# Fitting an antibody Fv to a helical face of an IF5A domain protein

The binder covers a helix rich in lysine and arginine, an acidic stretch at its start, and a neighbouring hydrophobic patch that extends onto a strand. This surface belongs to a translation elongation factor IF5A C-terminal domain-containing protein from Rachicladosporium.

Target: MADEAQPVDRKRELQLSTLKDDGTLVLLNPDGSTYDDLKLPDNDTGKRIKKLYDLGHIFNVVVQTDDNGKDEVVDVVGTS

Starting Fv: VH: QVQLQESGAEVMKPGASVKISCKATGYISEGDLMEWVKQRPGHGLEWIGEILPYFGAKYYNEKFKGKATFTADTSSNTAYMQLSSLTSEDSAVYYCARSIGDSSYWGQGTTLTVSS VL: DIELTQSPATLSVTPGDSVSLSCRASQSISKDLHWYQQKSHESPRLLIKYATNLMSGIPSRFSGSGSGTDFTLSINSVETEDFGMYFCQQSYDNTYTFGGGTKLEIK

Predicted starting complex, target first:
């Protein structure tokens, strides 16, 4: 039980499809389905996401799941 | 530990161009950016713009479009700012800066003097 | 452009005094306001991000408050190393305007 709580593979890279006007991030799962539960974060990472999106770049958003199962946007990375 | 090292002071004539470098050492991620700031005595601080080197994404303060040009060499972790058509108004200290997590790093500053 | 007005221009105090520095924005900037310290002949040093978030390595006697248009940097019990210039900066729009600064000097 304690070893199963270790957050070894809690980060995932999801491509940003759309940033909606209300701040919703529409992310693409590997199976092609969408994940749209997250908002643009109100921090430096969020500002980076908006800048890259507004310039028309294609990139991935790094989503990290905490110990309570809550997802958080933590970084941007390239698609390669 | 992250450090930012800027190129040395420059004395230039009006009409010339100058290229200031900012070399980063330590950890650098694909999402990192480098900002540039101008400081003149009596005029405070002015944000010039930023570059995200791995994306080639650049953002300029409108006041500096046509004056400043950003480039970067990701293999050497070095960002560059070129200032063109120099005038006495360009005489200032120029800083590069970046934030990593809850830390912020600034170069030592590059003094540019433009005199006829 | 969003203007940031810092007041007072100069604040003269004795070490041990507690002080507040003001930054007022010409329009609402939410909490997108950052505080810097600059000592003579040094690069600026980021103290506080997003109005209230104390940066790593900054003494806890520094704190920030406010949102919208009115922001405050507080220094509880000023120490001799705190004298210098203090600037606010907004990141609400893409001009990233700095305030004109407040000089904190020994009385």
């Amino acid at each position: 039980m304690a070893d199963e709580a270790q957050p070894v593979d809690r980060k995932r890279e999801l491509q940003l499809s759309t940033l909606k006007d209300d701040g919703t991030l529409v992310l693409l799962n590997p199976d092609g389905s969408t994940y749209d539960d997250l908002k643009l974060p109100d921090n430096d990472t969020g500002k980076r996401i908006k800048k890259l999106y507004d310039l028309g770049h294609i990139f991935n958003v790094v989503v990290q799941t905490d110990d309570n199962g809550k997802d958080e946007v933590v970084d941007v990375v390239g698609t390669s | 530990q992250v450090q930012l090292q800027e190129s040395g002071a420059e004395v230039m004539k009006p009409g010339a161009s100058v290229k200031i470098s900012c070399k980063a050492t330590g950890y650098i991620s694909e999402g990192d950016l480098m900002e540039w700031v101008k400081q003149r005595p009596g005029h405070g601080l002015e944000w010039i713009g930023e570059i995200l080197p791995y994306f080639g994404a650049k953002y300029y303060n409108e006041k500096f479009k046509g004056k400043a040009t950003f480039t970067a060499d990701t293999s050497s972790n070095t960002a560059y700012m070129q200032l063109s058509s120099l005038t006495s108004e360009d005489s200032a200290v120029y800083y590069c800066a970046r934030s990593i997590g809850d830390s912020s790093y600034w170069g030592q500053g590059t003094t540019l003097t433009v005199s006829s | 452009d969003i203007e940031l007005t810092q007041s007072p221009a100069t604040l003269s105090v004795t070490p041990g005094d507690s002080v507040s520095l003001s930054c007022r924005a010409s329009q609402s900037i939410s909490k997108d306001l950052h505080w810097y310290q600059q000592k003579s002949h040094e690069s600026p040093r980021l103290l506080i991000k997003y109005a209230t978030n104390l940066m790593s390595g900054i003494p806890s006697r520094f704190s920030g408050s406010g949102s919208g248009t009115d922001f405050t940097l507080s220094i509880n019990s000023v120490e001799t190393e705190d004298f210098g210039m203090y600037f606010c900066q907004q990141s609400y729009d893409n001009t990233y305007t700095f305030g004109g600064g407040t000089k904190l000097e020994i009385k």

All structures and outcomes here are computed predictions, plausible but untested by experiment. Numbering is sequential along each chain. Binder residues are marked heavy or light, and unmarked residues belong to the target.

## Trial 1

Heavy L52R and heavy F55P replace side chains that both rest on target L52, the leucine also reaching R48 and the phenylalanine F59, V77 and G78. Light Y50E replaces a ring lying against N43, D44 and K47. The modelled interaction gets much weaker than the start's. No reliable pose emerges, possibly because so much packing surface goes at once.

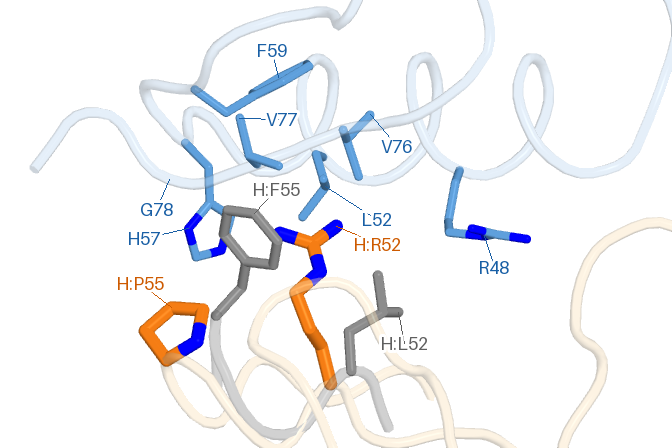
Heavy F55P and L52R overlaid on the earlier pose, with old side chains gray, new ones orange, and target residues including R48, L52 and F59 blue. Dashes in these pictures mark polar contacts in a single prediction; some don't hold up in repeat predictions, and the text doesn't count them.

## Trial 2

Heavy S99P alters a residue grazing D44, while light Y50M removes a tyrosine hydrogen-bonded to D44. Again the modelled interaction is far weaker, and the binder cannot be placed with confidence. Lost hydrogen bonds or a proline-constrained loop could be responsible.

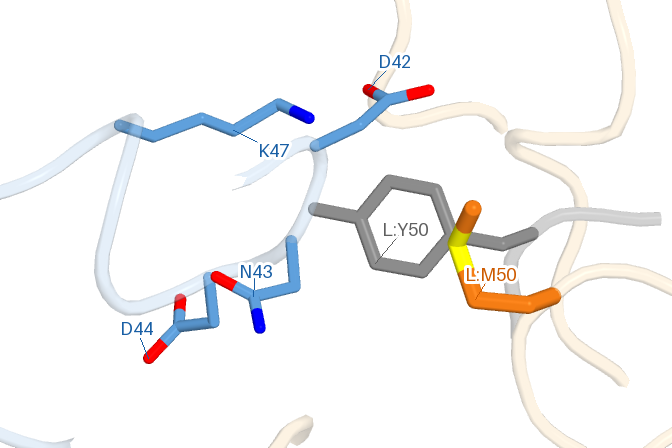
Light Y50M beside target D42, N43, D44 and K47.

## Trial 3

Three marginal contacts are edited: heavy L33D near R48, heavy A57H near target L52, L55 and H57, and light K31N near D42. The modelled interaction weakens. The aspartate forms a salt bridge with R48, the histidine leans on K51 and L55, and the asparagine holds no lasting contact. These apparent gains leave the decline unexplained.

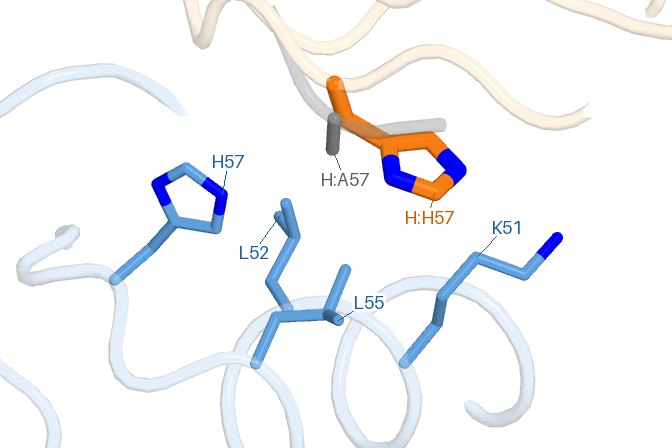
Heavy A57H with target K51, L52, L55 and H57.

## Trial 4

Heavy E50D shortens the CDR-H2 acid that pairs with K51. The modelled interaction gets stronger, making this the running best. Aspartate keeps the salt bridge and sits against K51, while the heavy S99 backbone gains a hydrogen bond to R48 and light Y50 slips off K47. The shorter acid may let the helix settle more comfortably.

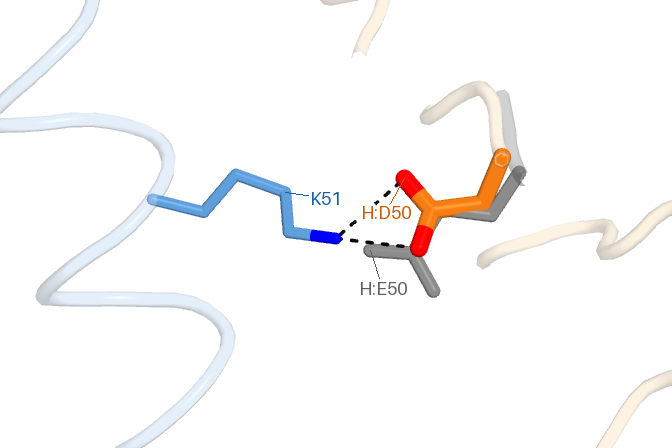
Heavy E50D facing target K51.

## Trial 5

Heavy L33F enlarges a residue resting on R48, heavy F55L replaces the ring in the hydrophobic patch, and light D32L removes an acid near D42 that pairs with K47. The result is a much weaker modelled interaction, with no dependable pose. Losing both ring and salt bridge is a plausible cause, though neither is isolated.

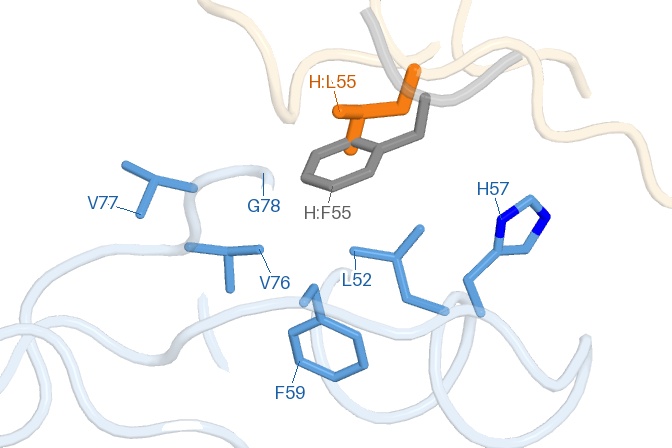
Heavy F55L among target L52, H57, F59 and V76 to G78.

## Trial 6

Heavy E30T edits a residue touching V77 and hydrogen-bonding to the G78 backbone; heavy L52I reshapes one lying on target R48 and L52. The modelled interaction strengthens, and both edits join the running best. Threonine keeps the G78 bond, isoleucine stays on target L52, and light Y96 now presses on K51, although the heavy S99 bond to R48 disappears. Either beta-branched side chain may fit its site better.

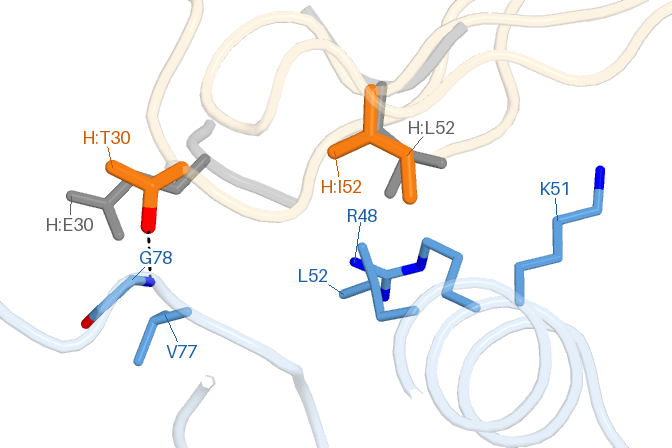
Heavy E30T and L52I with target R48, K51, L52, V77 and G78.

## Trial 7

Heavy Y54L replaces a tyrosine that covers G78 and hydrogen-bonds to S80, and light D32K reverses the charge facing K47. The modelled interaction weakens sharply. Leucine finds no stable partner, and lysine only brushes D42. New salt bridges join heavy D32 to R48 and heavy E35 to K47, but heavy Y59 and light S91 lose their helix contacts, suggesting an unfavorable shift of the interface.

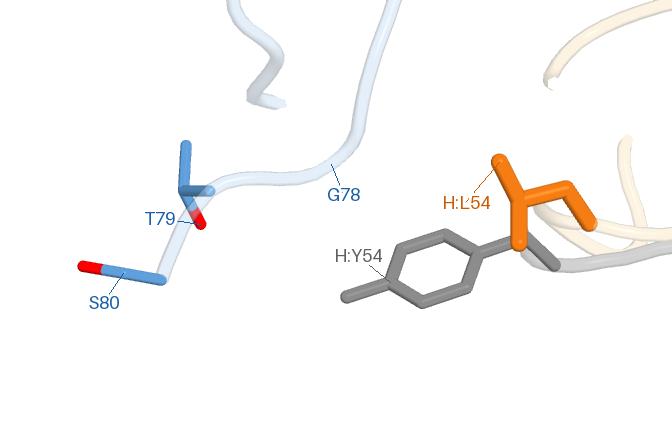
Heavy Y54L beside target G78, T79 and S80.

## Trial 8

Heavy S99T adds a methyl group to a CDR-H3 residue skimming D44. The modelled interaction is essentially unchanged, so serine stays. Threonine is equally peripheral, and a gain of light Y50 packing against K47 may offset the loss of light Y96 packing against K51.

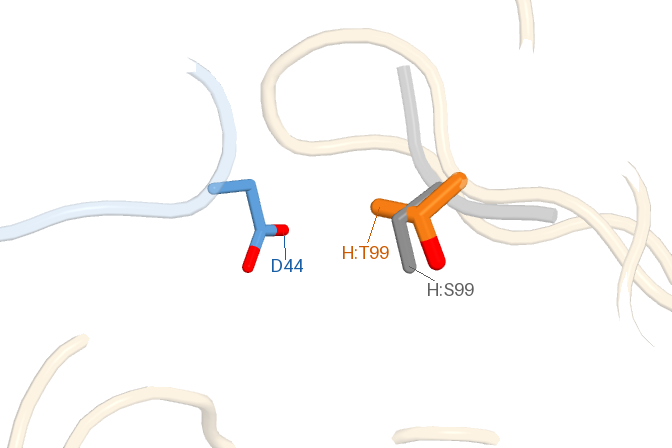
Heavy S99T near target D44.

## Trial 9

Heavy G31L replaces a glycine whose backbone bonds to R48, heavy D50E lengthens the partner of K51 again, and heavy Y54F removes the hydroxyl from the residue contacting G78 and S80. The modelled interaction comes out far weaker. Glutamate still engages K51, but leucine has no lasting contact and phenylalanine scarcely reaches G78. Loosening at this edge probably adds to the cost of undoing trial 4.

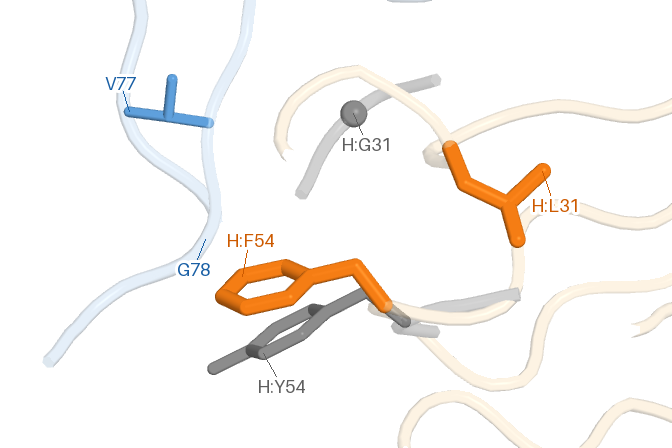
Heavy G31L and Y54F near target V77 and G78, with the old binder overlaid on the new pose.

## Trial 10

Heavy D50Q neutralizes the partner of K51, and heavy Y59A removes a ring spanning K51 and L55. Together they weaken the modelled interaction. Glutamine offers a hydrogen bond in place of the salt bridge, and alanine hardly meets K51. That lysine seems to prefer a countercharge, packing along its hydrocarbon stem, or both.

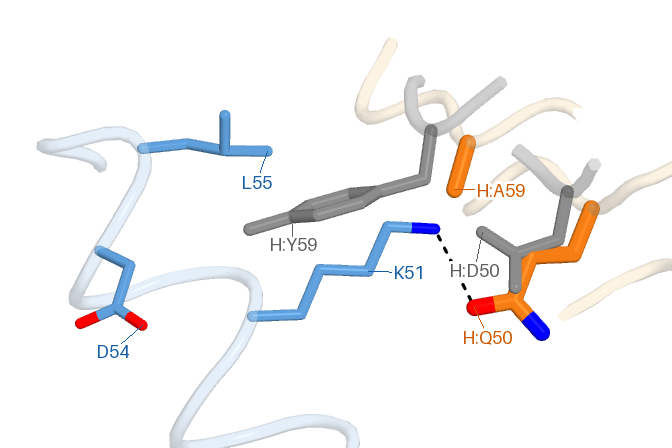
Heavy Y59A and D50Q with target K51, D54 and L55.

## Trial 11

Heavy F55Y adds a hydroxyl to the ring nestled among target L52, H57, F59 and G78. The modelled interaction gets much weaker, even though tyrosine keeps those contacts and adds hydrogen bonds to the V77 and G78 backbone. The contacts don't explain this; perhaps stripping water from the hydroxyl costs more than the bonds repay.

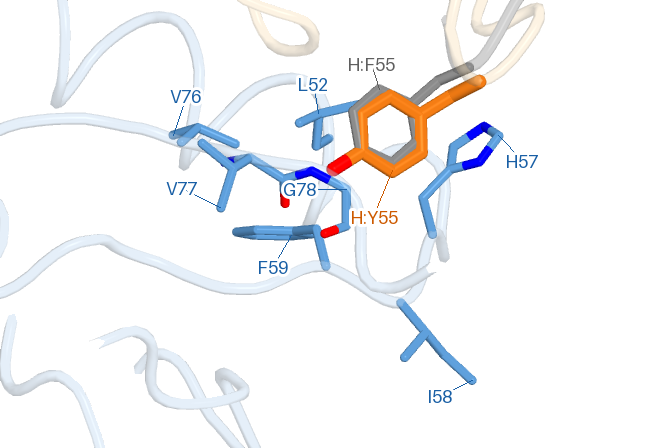
Heavy F55Y among target L52, H57, F59, V77 and G78.

## Trial 12

Heavy G31L, now alone, edits the CDR-H1 glycine bonded to R48. A far weaker modelled interaction follows. The backbone bond survives, leucine reaches V77, and heavy D32 pairs with R48, so the contacts reveal no cause. The loop may need a conformation that glycine adopts more easily.

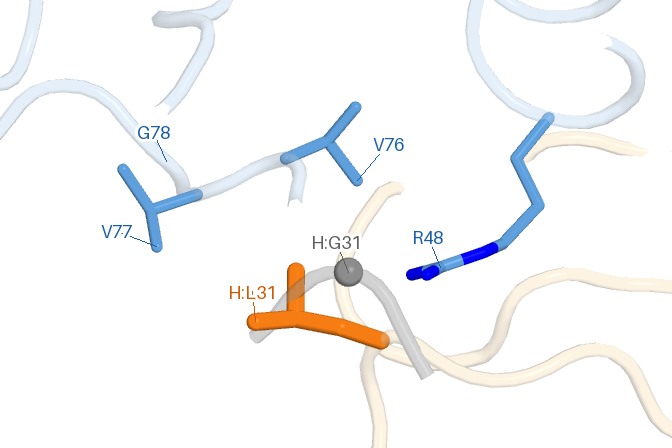
Heavy G31L with target R48, V76, V77 and G78.

## Trial 13

Heavy D32A removes an acid in glancing contact with R48. The modelled interaction gets weaker. Alanine touches R48 just as faintly, which suggests that the aspartate attracts the positive helix even without a steady salt bridge.

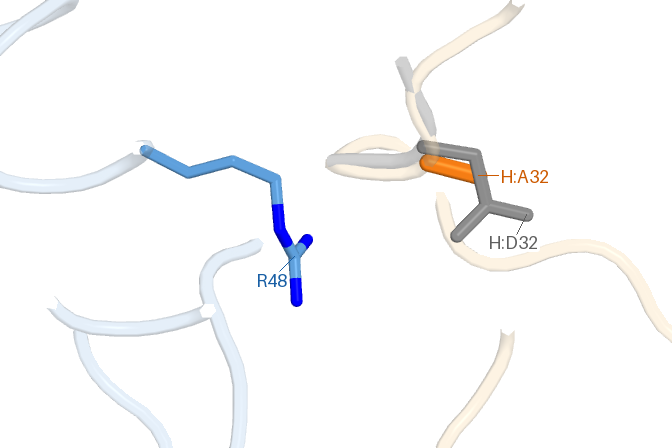
Heavy D32A near target R48.

## Trial 14

Heavy D50Y swaps the acid paired with K51 for a bulky ring, while light S30D and light Y92T edit residues grazing D42 and K47, respectively. The modelled interaction weakens greatly, leaving no trustworthy pose. The lost salt bridge is a likely contributor, and repulsion from D42 could add to it.

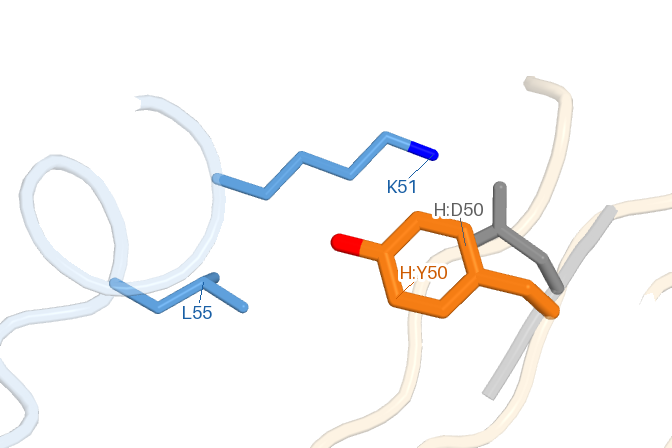
Heavy D50Y overlaid on the earlier pose beside target K51 and L55.

## Trial 15

Heavy I28T in CDR-H1 comes with heavy D102N and heavy S103E in CDR-H3, all at positions without persistent target contact. The modelled interaction gets stronger, and the running best takes all three. They still make no lasting contact, but heavy D32 now pairs with R48 and heavy F55 reaches V76. An indirect effect on loop shape is plausible, with no single edit identifiable as the cause.

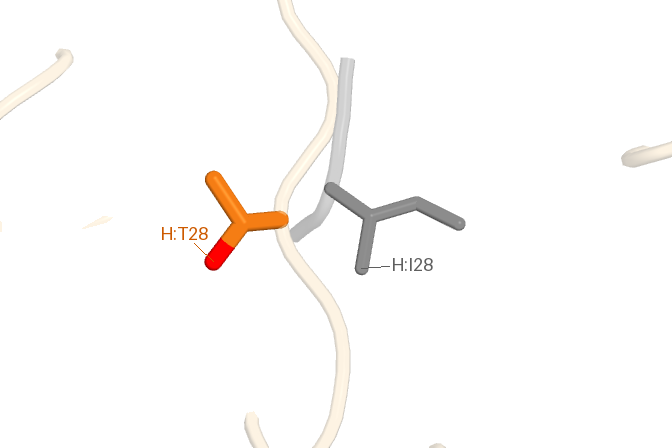
Heavy I28T, with the old binder overlaid on the new pose and no target residue near enough to draw.

## Trial 16

Heavy K58T edits a residue brushing L55, and heavy S99T one brushing D44. The modelled interaction is weaker, although both faint contacts persist and offer no explanation. Since heavy S99T is neutral in trial 8, suspicion falls on heavy K58T, though the background now differs.

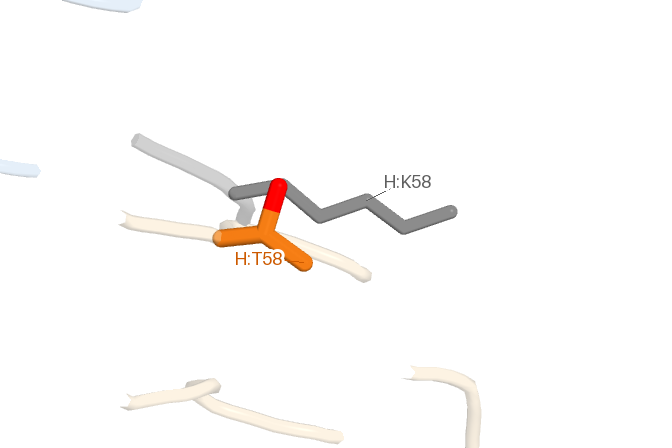
Heavy K58T, with no target residue near enough to draw.

## What this target wants

The overall best comes from trial 15 and carries heavy I28T, E30T, E50D, L52I, D102N and S103E. Its modelled interaction is far stronger than the start's, and its interface is predicted with confidence.

Best design: VH: QVQLQESGAEVMKPGASVKISCKATGYTSTGDLMEWVKQRPGHGLEWIGDIIPYFGAKYYNEKFKGKATFTADTSSNTAYMQLSSLTSEDSAVYYCARSIGNESYWGQGTTLTVSS VL: DIELTQSPATLSVTPGDSVSLSCRASQSISKDLHWYQQKSHESPRLLIKYATNLMSGIPSRFSGSGSGTDFTLSINSVETEDFGMYFCQQSYDNTYTFGGGTKLEIK

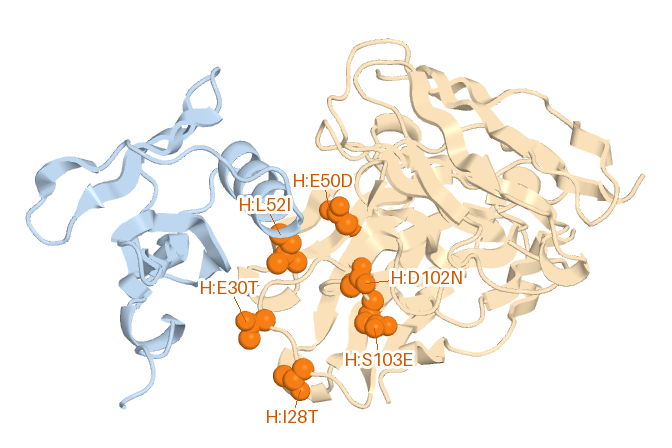
The whole complex, with the target pale blue, the binder pale orange, and side chains that differ from the start as orange spheres.

The predictions favor acids facing the helix's positive side chains: a short aspartate at heavy 50 for K51, heavy D32 for R48, and light D32 for K47. At the acidic end, light K49 and light Y50 supply a countercharge and hydrogen bonds for D44.

On the hydrophobic side, they favor heavy I52 against target L52 and phenylalanine at heavy 55 among target L52, F59 and V76 to G78. Tyrosines flank these, with heavy Y54 over G78 and heavy Y59 across K51 and L55. Support for those tyrosines, the isoleucine and the light chain positions rests on contacts and combined edits.

Single edits argue most clearly against a hydroxyl on heavy F55, a bulky replacement for heavy G31, and loss of the acid at heavy D32. The predictions favor keeping that ring nonpolar and that glycine in place, even when a substitute offers extra contacts.